The target is the core-binding domain of the tyrosine recombinase XerD from Rickettsia conorii.

Target sequence: MGFIAQFLEMLLAERALSKNSILSYKRDLFDFQNYLAKHKLSELNITTENIRDWIEYLASNDLQARSINRKISTIKSYYEFLI

Starting nanobody, numbered sequentially along the chain: EVQLVESGGGLVQPGGSLRLSCAASGFTAIRFKDYWVRQAPGKGLEWVATIKQDGSNIYYVDSVKGRFTISRDNAKKSLYLQMNSLRAEDTAVYYCARFAQTISSSTGITIFREYRGQGTLVTVSS

The predicted pose of the binder on its target:
């Protein structure tokens, strides 16, 4: 079981989030992982500059601010869980 | 130099116990999460147990729940895995790992990085 699976299990068990919320976190994390893979980065070896570049990438692809903010919140929650 | 060094592996009979240790040195991390992963012969890496620096957020893979206990001694900068009721399926190389947050003193950039030791072999066989 990978760290994303552990995080999602924590959200379900400890925070009692709805299924739709869990699915949203999962999509955000998979989108993030896909971005990292395209840029030859690892989620376990990353800098705040890499995250800023990802945010700029999302903005340049016309994502709405609300969607970007949700993805940022997901990633912040994930790394708080990891650390 | 950042180092994680595992010890305590060996040959043990089914039902036996072993205690793995991991000594950490050279880290300047602000925050970190420690974990054990294992690799059985011919298999991929499997997360076994995790623990945050402050002793919180302890997780176990289902196959070891109730048998294995992860712990830390911050004064000794050491991570432990107590393994009881060992089974043949627990045979693997066990790696100590740390996911750490550091800040570059020269740039102020935050870095999140995984470190892993060289591993210690556990063989459970009659």
């Amino acid at each position: 079981m990978g760290f994303i699976a552990q995080f999602l299990e924590m959200l379900l068990a400890e925070r009692a989030l709805s299924k739709n919320s869990i699915l949203s976190y999962k999509r955000d994390l998979f989108d993030f992982q896909n971005y990292l893979a395209k840029h030859k980065l690892s989620e376990l070896n990353i800098t705040t500059e890499n995250i800023r570049d990802w945010i700029e990438y999302l903005a340049s692809n016309d994502l709405q601010a609300r969607s970007i903010n949700r993805k940022i919140s997901t990633i912040k929650s994930y790394y708080e869980f990891l650390i | 130099e950042v180092q994680l060094v595992e010890s305590g592996g060996g040959l043990v009979q089914p039902g036996g116990s072993l205690r793995l240790s991991c000594a950490a040195s050279g880290f300047t991390a602000i925050r970190f999460k420690d974990y054990w992963v294992r690799q059985a012969p011919g298999k991929g890496l499997e997360w076994v147990a995790t623990i945050k620096q402050d002793g919180s957020n302890i997780y176990y893979v289902d196959s070891v729940k109730g048998r294995f206990t992860i712990s830390r001694d911050n004064a000794k900068k050491s991570l432990y895995l107590q393994m009881n009721s060992l089974r043949a399926e627990d045979t693997a190389v066990y790696y100590c790992a740390r996911f750490a947050q550091t800040i570059s003193s020269s740039t102020g950039i935050t870095i999140f990085r995984e470190y892993r030791g060289q591993g210690t072999l556990v063989t459970v066989s009659s």

All structures and outcomes here are computed predictions, untested by experiment.

## Variant 1

Problem: How does F112Q, in the binder's CDR3, fare?

Solution: It ranks far worse. F112 pairs its backbone with target N45 and I46 and rests against I46, Y79 and I83. Glutamine yields no reliable complex, perhaps because too little nonpolar contact remains. The starting nanobody stays the working design.

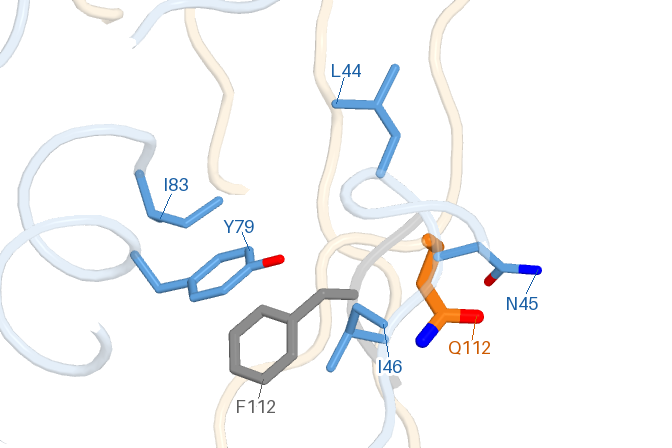
F112Q near target I46, Y79 and I83, with the old side chain gray, the new one orange and target residues blue. Here and below, any dashes link polar atoms that lie close in one sampled model; the description keeps to bonds found in a majority of the models.

## Variant 2

Problem: What if F112Q comes with a second CDR3 change, E114F?

Solution: The pair ranks far better and becomes the working design. Q112 still touches target Y79 and I83. F114 keeps the glutamate's backbone bond and contact with target L44 while also reaching M1 and F3. Elsewhere, binder V37 and W47 meet target M1, binder Y35 bonds to target L82's backbone, and binder K52 loses its contacts. Comparison with variant 1 credits E114F, whose ring probably suits this nonpolar patch better than a carboxylate.

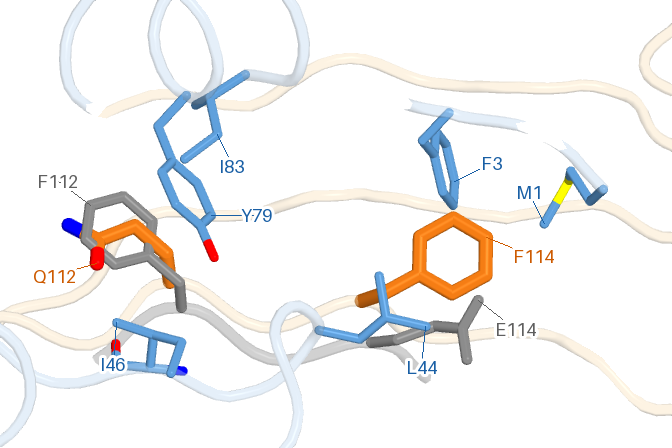
F112Q and E114F with target M1, F3, L44, Y79 and I83.

## Variant 3

Problem: What do K33R and Y35R do in CDR1?

Solution: The calculation strongly disfavors them, and neither is kept. K33 hydrogen-bonds to target F81's backbone, while Y35 lies against target F3 and bonds to L82. The variant has no dependable placement. A charge may suit F3 poorly, but neither change is isolated.

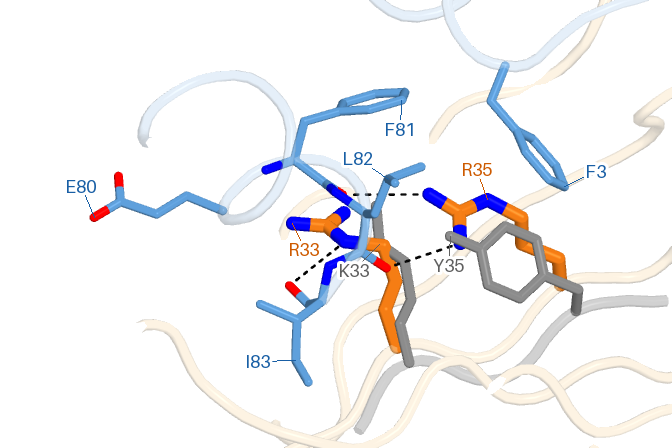
K33R and Y35R with target F3, F81 and L82.

## Variant 4

Problem: How does K33Y fare with Y59I in CDR2?

Solution: This variant ranks far worse and is dropped. K33 touches target F81, L82 and I83, and Y59 hydrogen-bonds to target E14. Isoleucine cannot make that bond, and a ring at 33 may fit badly, but without a credible complex the cause stays open.

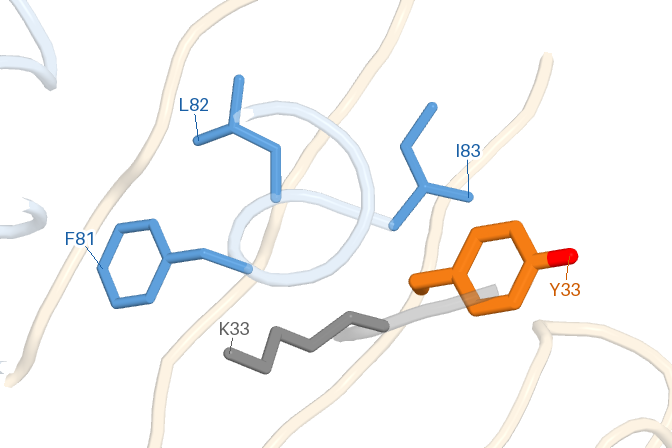
K33Y beside target F81, L82 and I83.

## Variant 5

Problem: What follows from Y35L in CDR1 and F99I in CDR3?

Solution: They rank far worse, so both rings stay. Y35 contacts target F3 and L82, and F99 nestles among target L44, Y79, L82 and I83. No convincing arrangement emerges with the smaller, branched replacements, suggesting that hydrophobicity alone is insufficient at one or both sites.

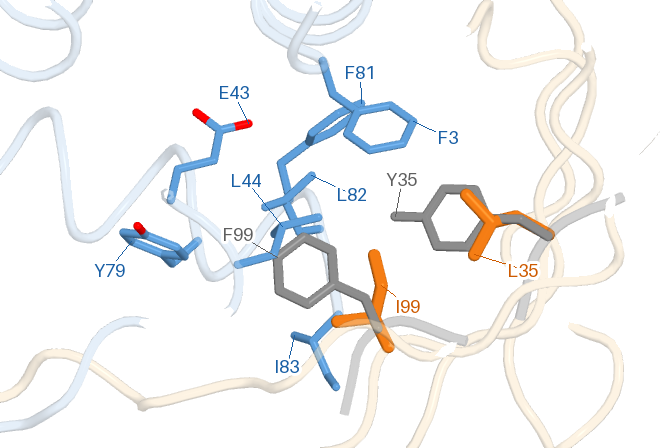
F99I and Y35L with target F3, L44, Y79, L82 and I83.

## Variant 6

Problem: How does Q112F combined with F114V compare?

Solution: It is strongly disfavored and set aside. F112 regains its starting contacts, but V114 holds only target L44, losing M1 and F3. Binder W47 also leaves target M1. The restored ring at 112 apparently cannot make up for the shorter reach at 114.

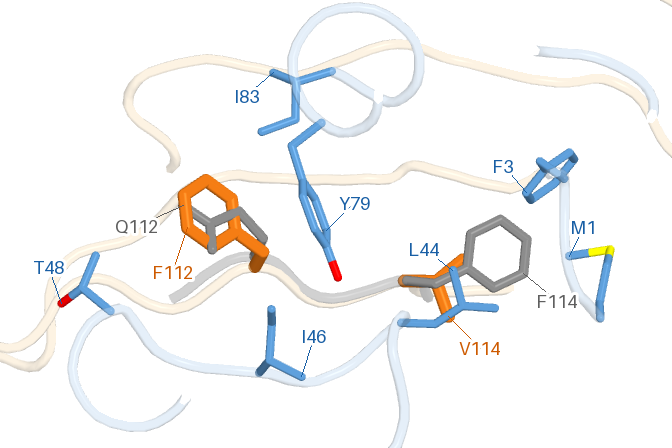
Q112F and F114V with target M1, F3, L44, I46 and Y79.

## Variant 7

Problem: What is the effect of Y35V with F114M?

Solution: The pair ranks far worse, leaving the working design unchanged. Both original rings touch target F3, and F114 also covers target M1 and L44. The variant cannot be placed reliably, possibly because this patch loses its broad aromatic partners.

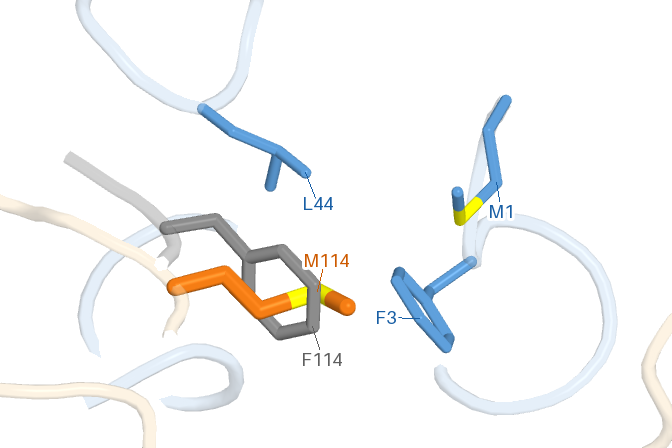
F114M beside target M1, F3 and L44.

## Variant 8

Problem: Where does the single CDR3 change R113M rank?

Solution: Far worse, so arginine stays. R113 rests against target N45, and methionine gives no trustworthy complex. Losing the positive charge may matter, but this modest contact does not explain so large an effect.

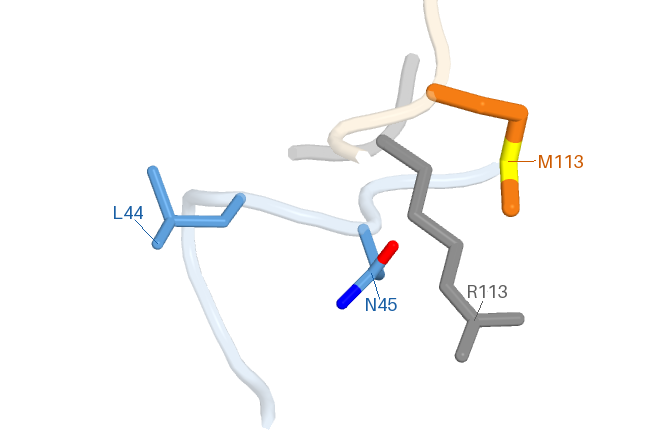
R113M beside target L44 and N45.

## Variant 9

Problem: What happens when K33R is paired with Y59L?

Solution: The calculation favors the pair, which joins the working design. R33 keeps lysine's bond to target F81's backbone and its contacts with L82 and I83. L59 gives up target E14 and settles against F81, a plausible nonpolar match, while binder W47 leaves target M1. Neither change earns sole credit, though tolerance of R33 points to Y35R as the likelier problem in variant 3.

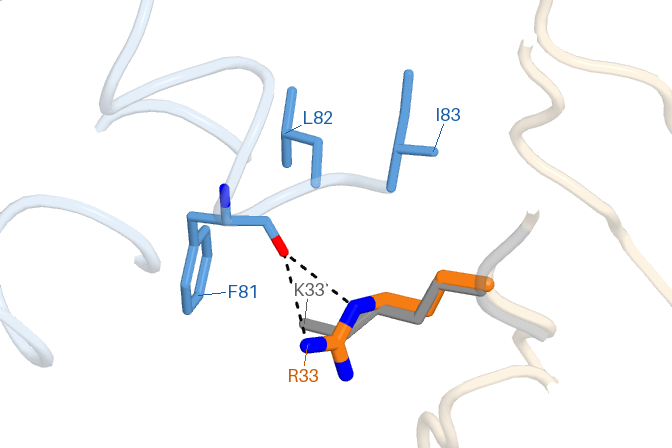
K33R beside target F81, L82 and I83.

## Variant 10

Problem: How does Q101R, in CDR3, affect the ranking?

Solution: It ranks better and is carried forward. Q101 only grazes target I83, whereas R101 forms a salt bridge with target E80. Pairing a long, positive side chain with this helical glutamate probably explains the gain.

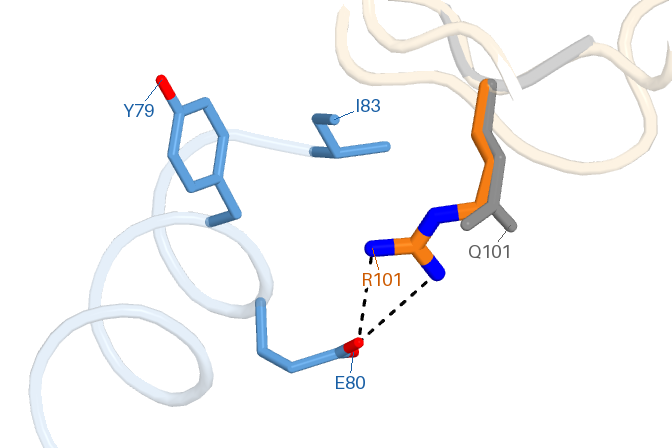
Q101R with target Y79, E80 and I83.

## Variant 11

Problem: What comes of R101I and I111V, both in CDR3?

Solution: They are strongly disfavored and discarded. No reliable complex is predicted. Isoleucine cannot reproduce R101's salt bridge to target E80, while I111 merely brushes target N45, I46 and T47. That makes R101I the likelier cause, though it is not tested alone.

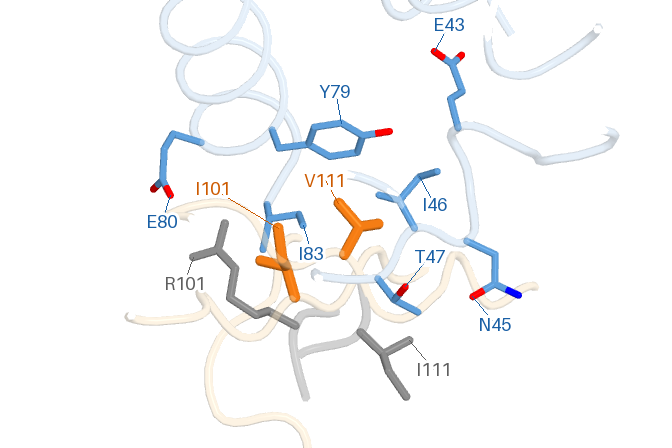
I111V and R101I, laid onto the earlier design's pose, near target N45, I46, T47 and E80.

## Variant 12

Problem: How do Y35N in CDR1 and T110Y in CDR3 fare together?

Solution: They rank far worse, and the working design stands. T110 pairs with target T48 through its backbone, whereas Y35 spans target F3 and L82. Asparagine may be too short for that role, but the variant's placement is uncertain and either change could contribute.

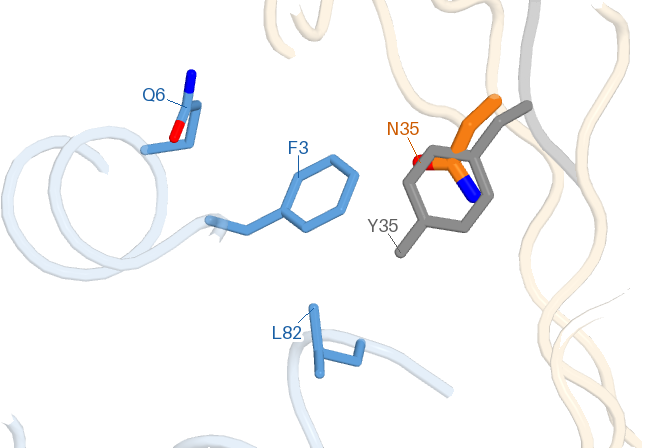
Y35N with target F3, Q6 and L82.

## Variant 13

Problem: What does Q112Y do alongside F114D?

Solution: The calculation strongly disfavors the combination, which is not kept. Y112 adds packing against target I46, but D114 loses target M1 and F3 despite a new backbone hydrogen bond to N45. Binder R31 loses its salt bridge to target E80, and binder Y35 its bond to target L82. Again, a ring at 112 seems no substitute for one at 114.

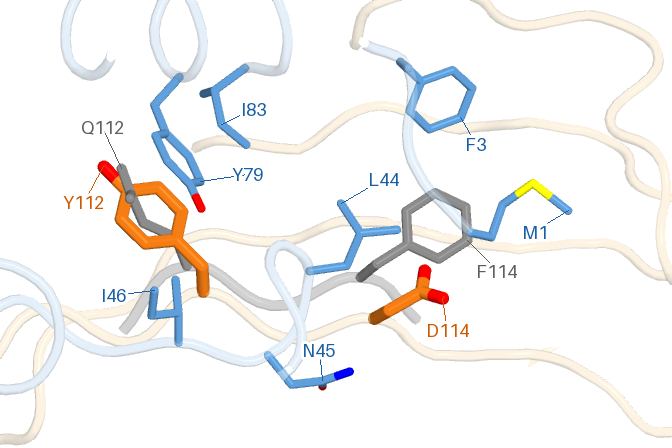
Q112Y and F114D with target M1, F3, L44, N45 and I46.

## Variant 14

Problem: How does R101K compare with the working design?

Solution: It ranks worse, so R101 remains. K101 lies against target I83 instead of pairing with E80, and binder R31 loses its own bridge to that glutamate. Charge alone appears insufficient; arginine's reach and broad guanidinium group may matter.

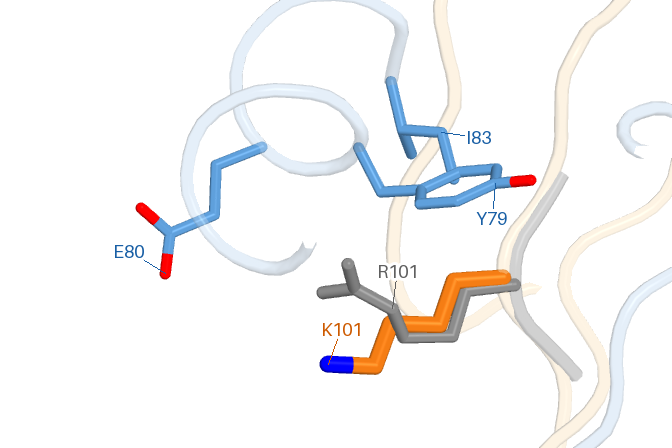
R101K with target Y79, E80 and I83.

## Variant 15

Problem: What results from the neighboring CDR3 changes T110Y and I111Q?

Solution: The variant ranks far worse and is dropped. Y110 keeps the backbone pairing with target T48 and adds contact there. Q111 hydrogen-bonds to target N45 and presses against T47, both of which isoleucine only skimmed. These added contacts do not explain the decline.

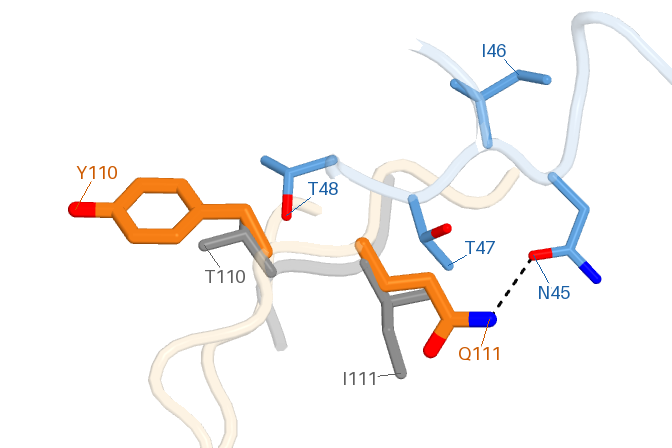
T110Y and I111Q along target N45, I46, T47 and T48.

## Variant 16

Problem: Where do L59Y and R113K leave the design?

Solution: It ranks about the same, and neither change is adopted. Y59 keeps leucine's contact with target F81, adds M10 and hydrogen-bonds to E14. K113 touches target N45 as arginine does. Both changes seem tolerated, although opposing effects could cancel.

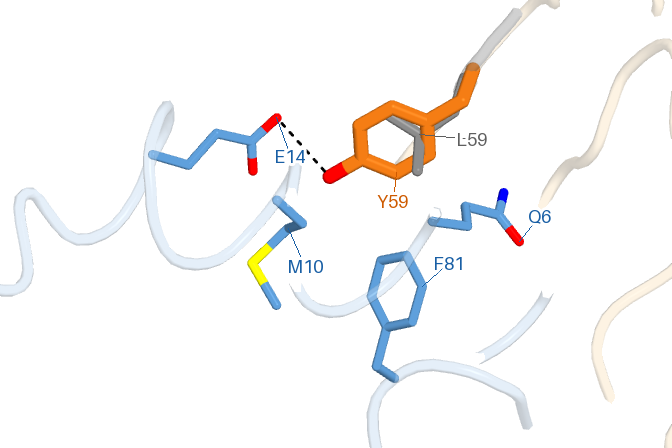
L59Y with target Q6, M10, E14 and F81.

## What the predictions favor

The best design is variant 10, which carries K33R, Y59L, Q101R, F112Q and E114F. It ranks far better than the start, and its interface is confidently predicted.

Final sequence: EVQLVESGGGLVQPGGSLRLSCAASGFTAIRFRDYWVRQAPGKGLEWVATIKQDGSNILYVDSVKGRFTISRDNAKKSLYLQMNSLRAEDTAVYYCARFARTISSSTGITIQRFYRGQGTLVTVSS

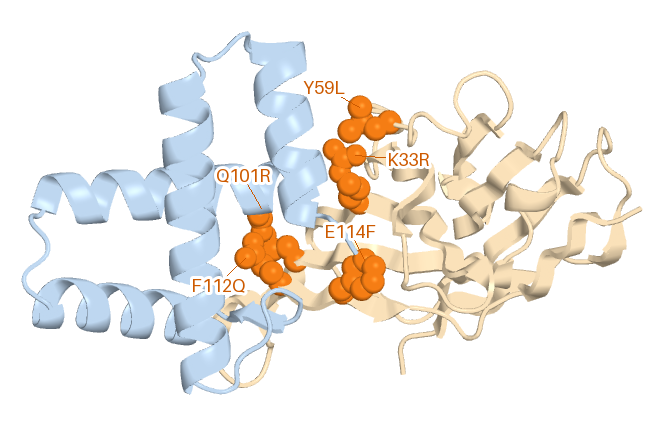
The final complex, with the target pale blue, the binder pale orange and side chains that differ from the start as orange spheres.

The predictions favor aromatic cover for the target's nonpolar surface. The clearest case is binder F114 against target M1, F3 and L44. Binder Y35, by target F3 and L82, and binder F99, among target L44, Y79, L82 and I83, also look important, though neither is changed alone. Binder positions 110, 112 and 114 pair their backbones with target T48, I46 and L44, and glutamine serves at 112 when F114 is present.

Around this core, the calculation favors arginine at binder 101, joining R31 at target E80. Binder 33 accommodates arginine or lysine, 59 leucine or tyrosine, and 113 apparently either positive residue. The predictions argue against small or acidic residues at 114, methionine at 113, and combinations that remove the rings at 35 or 99.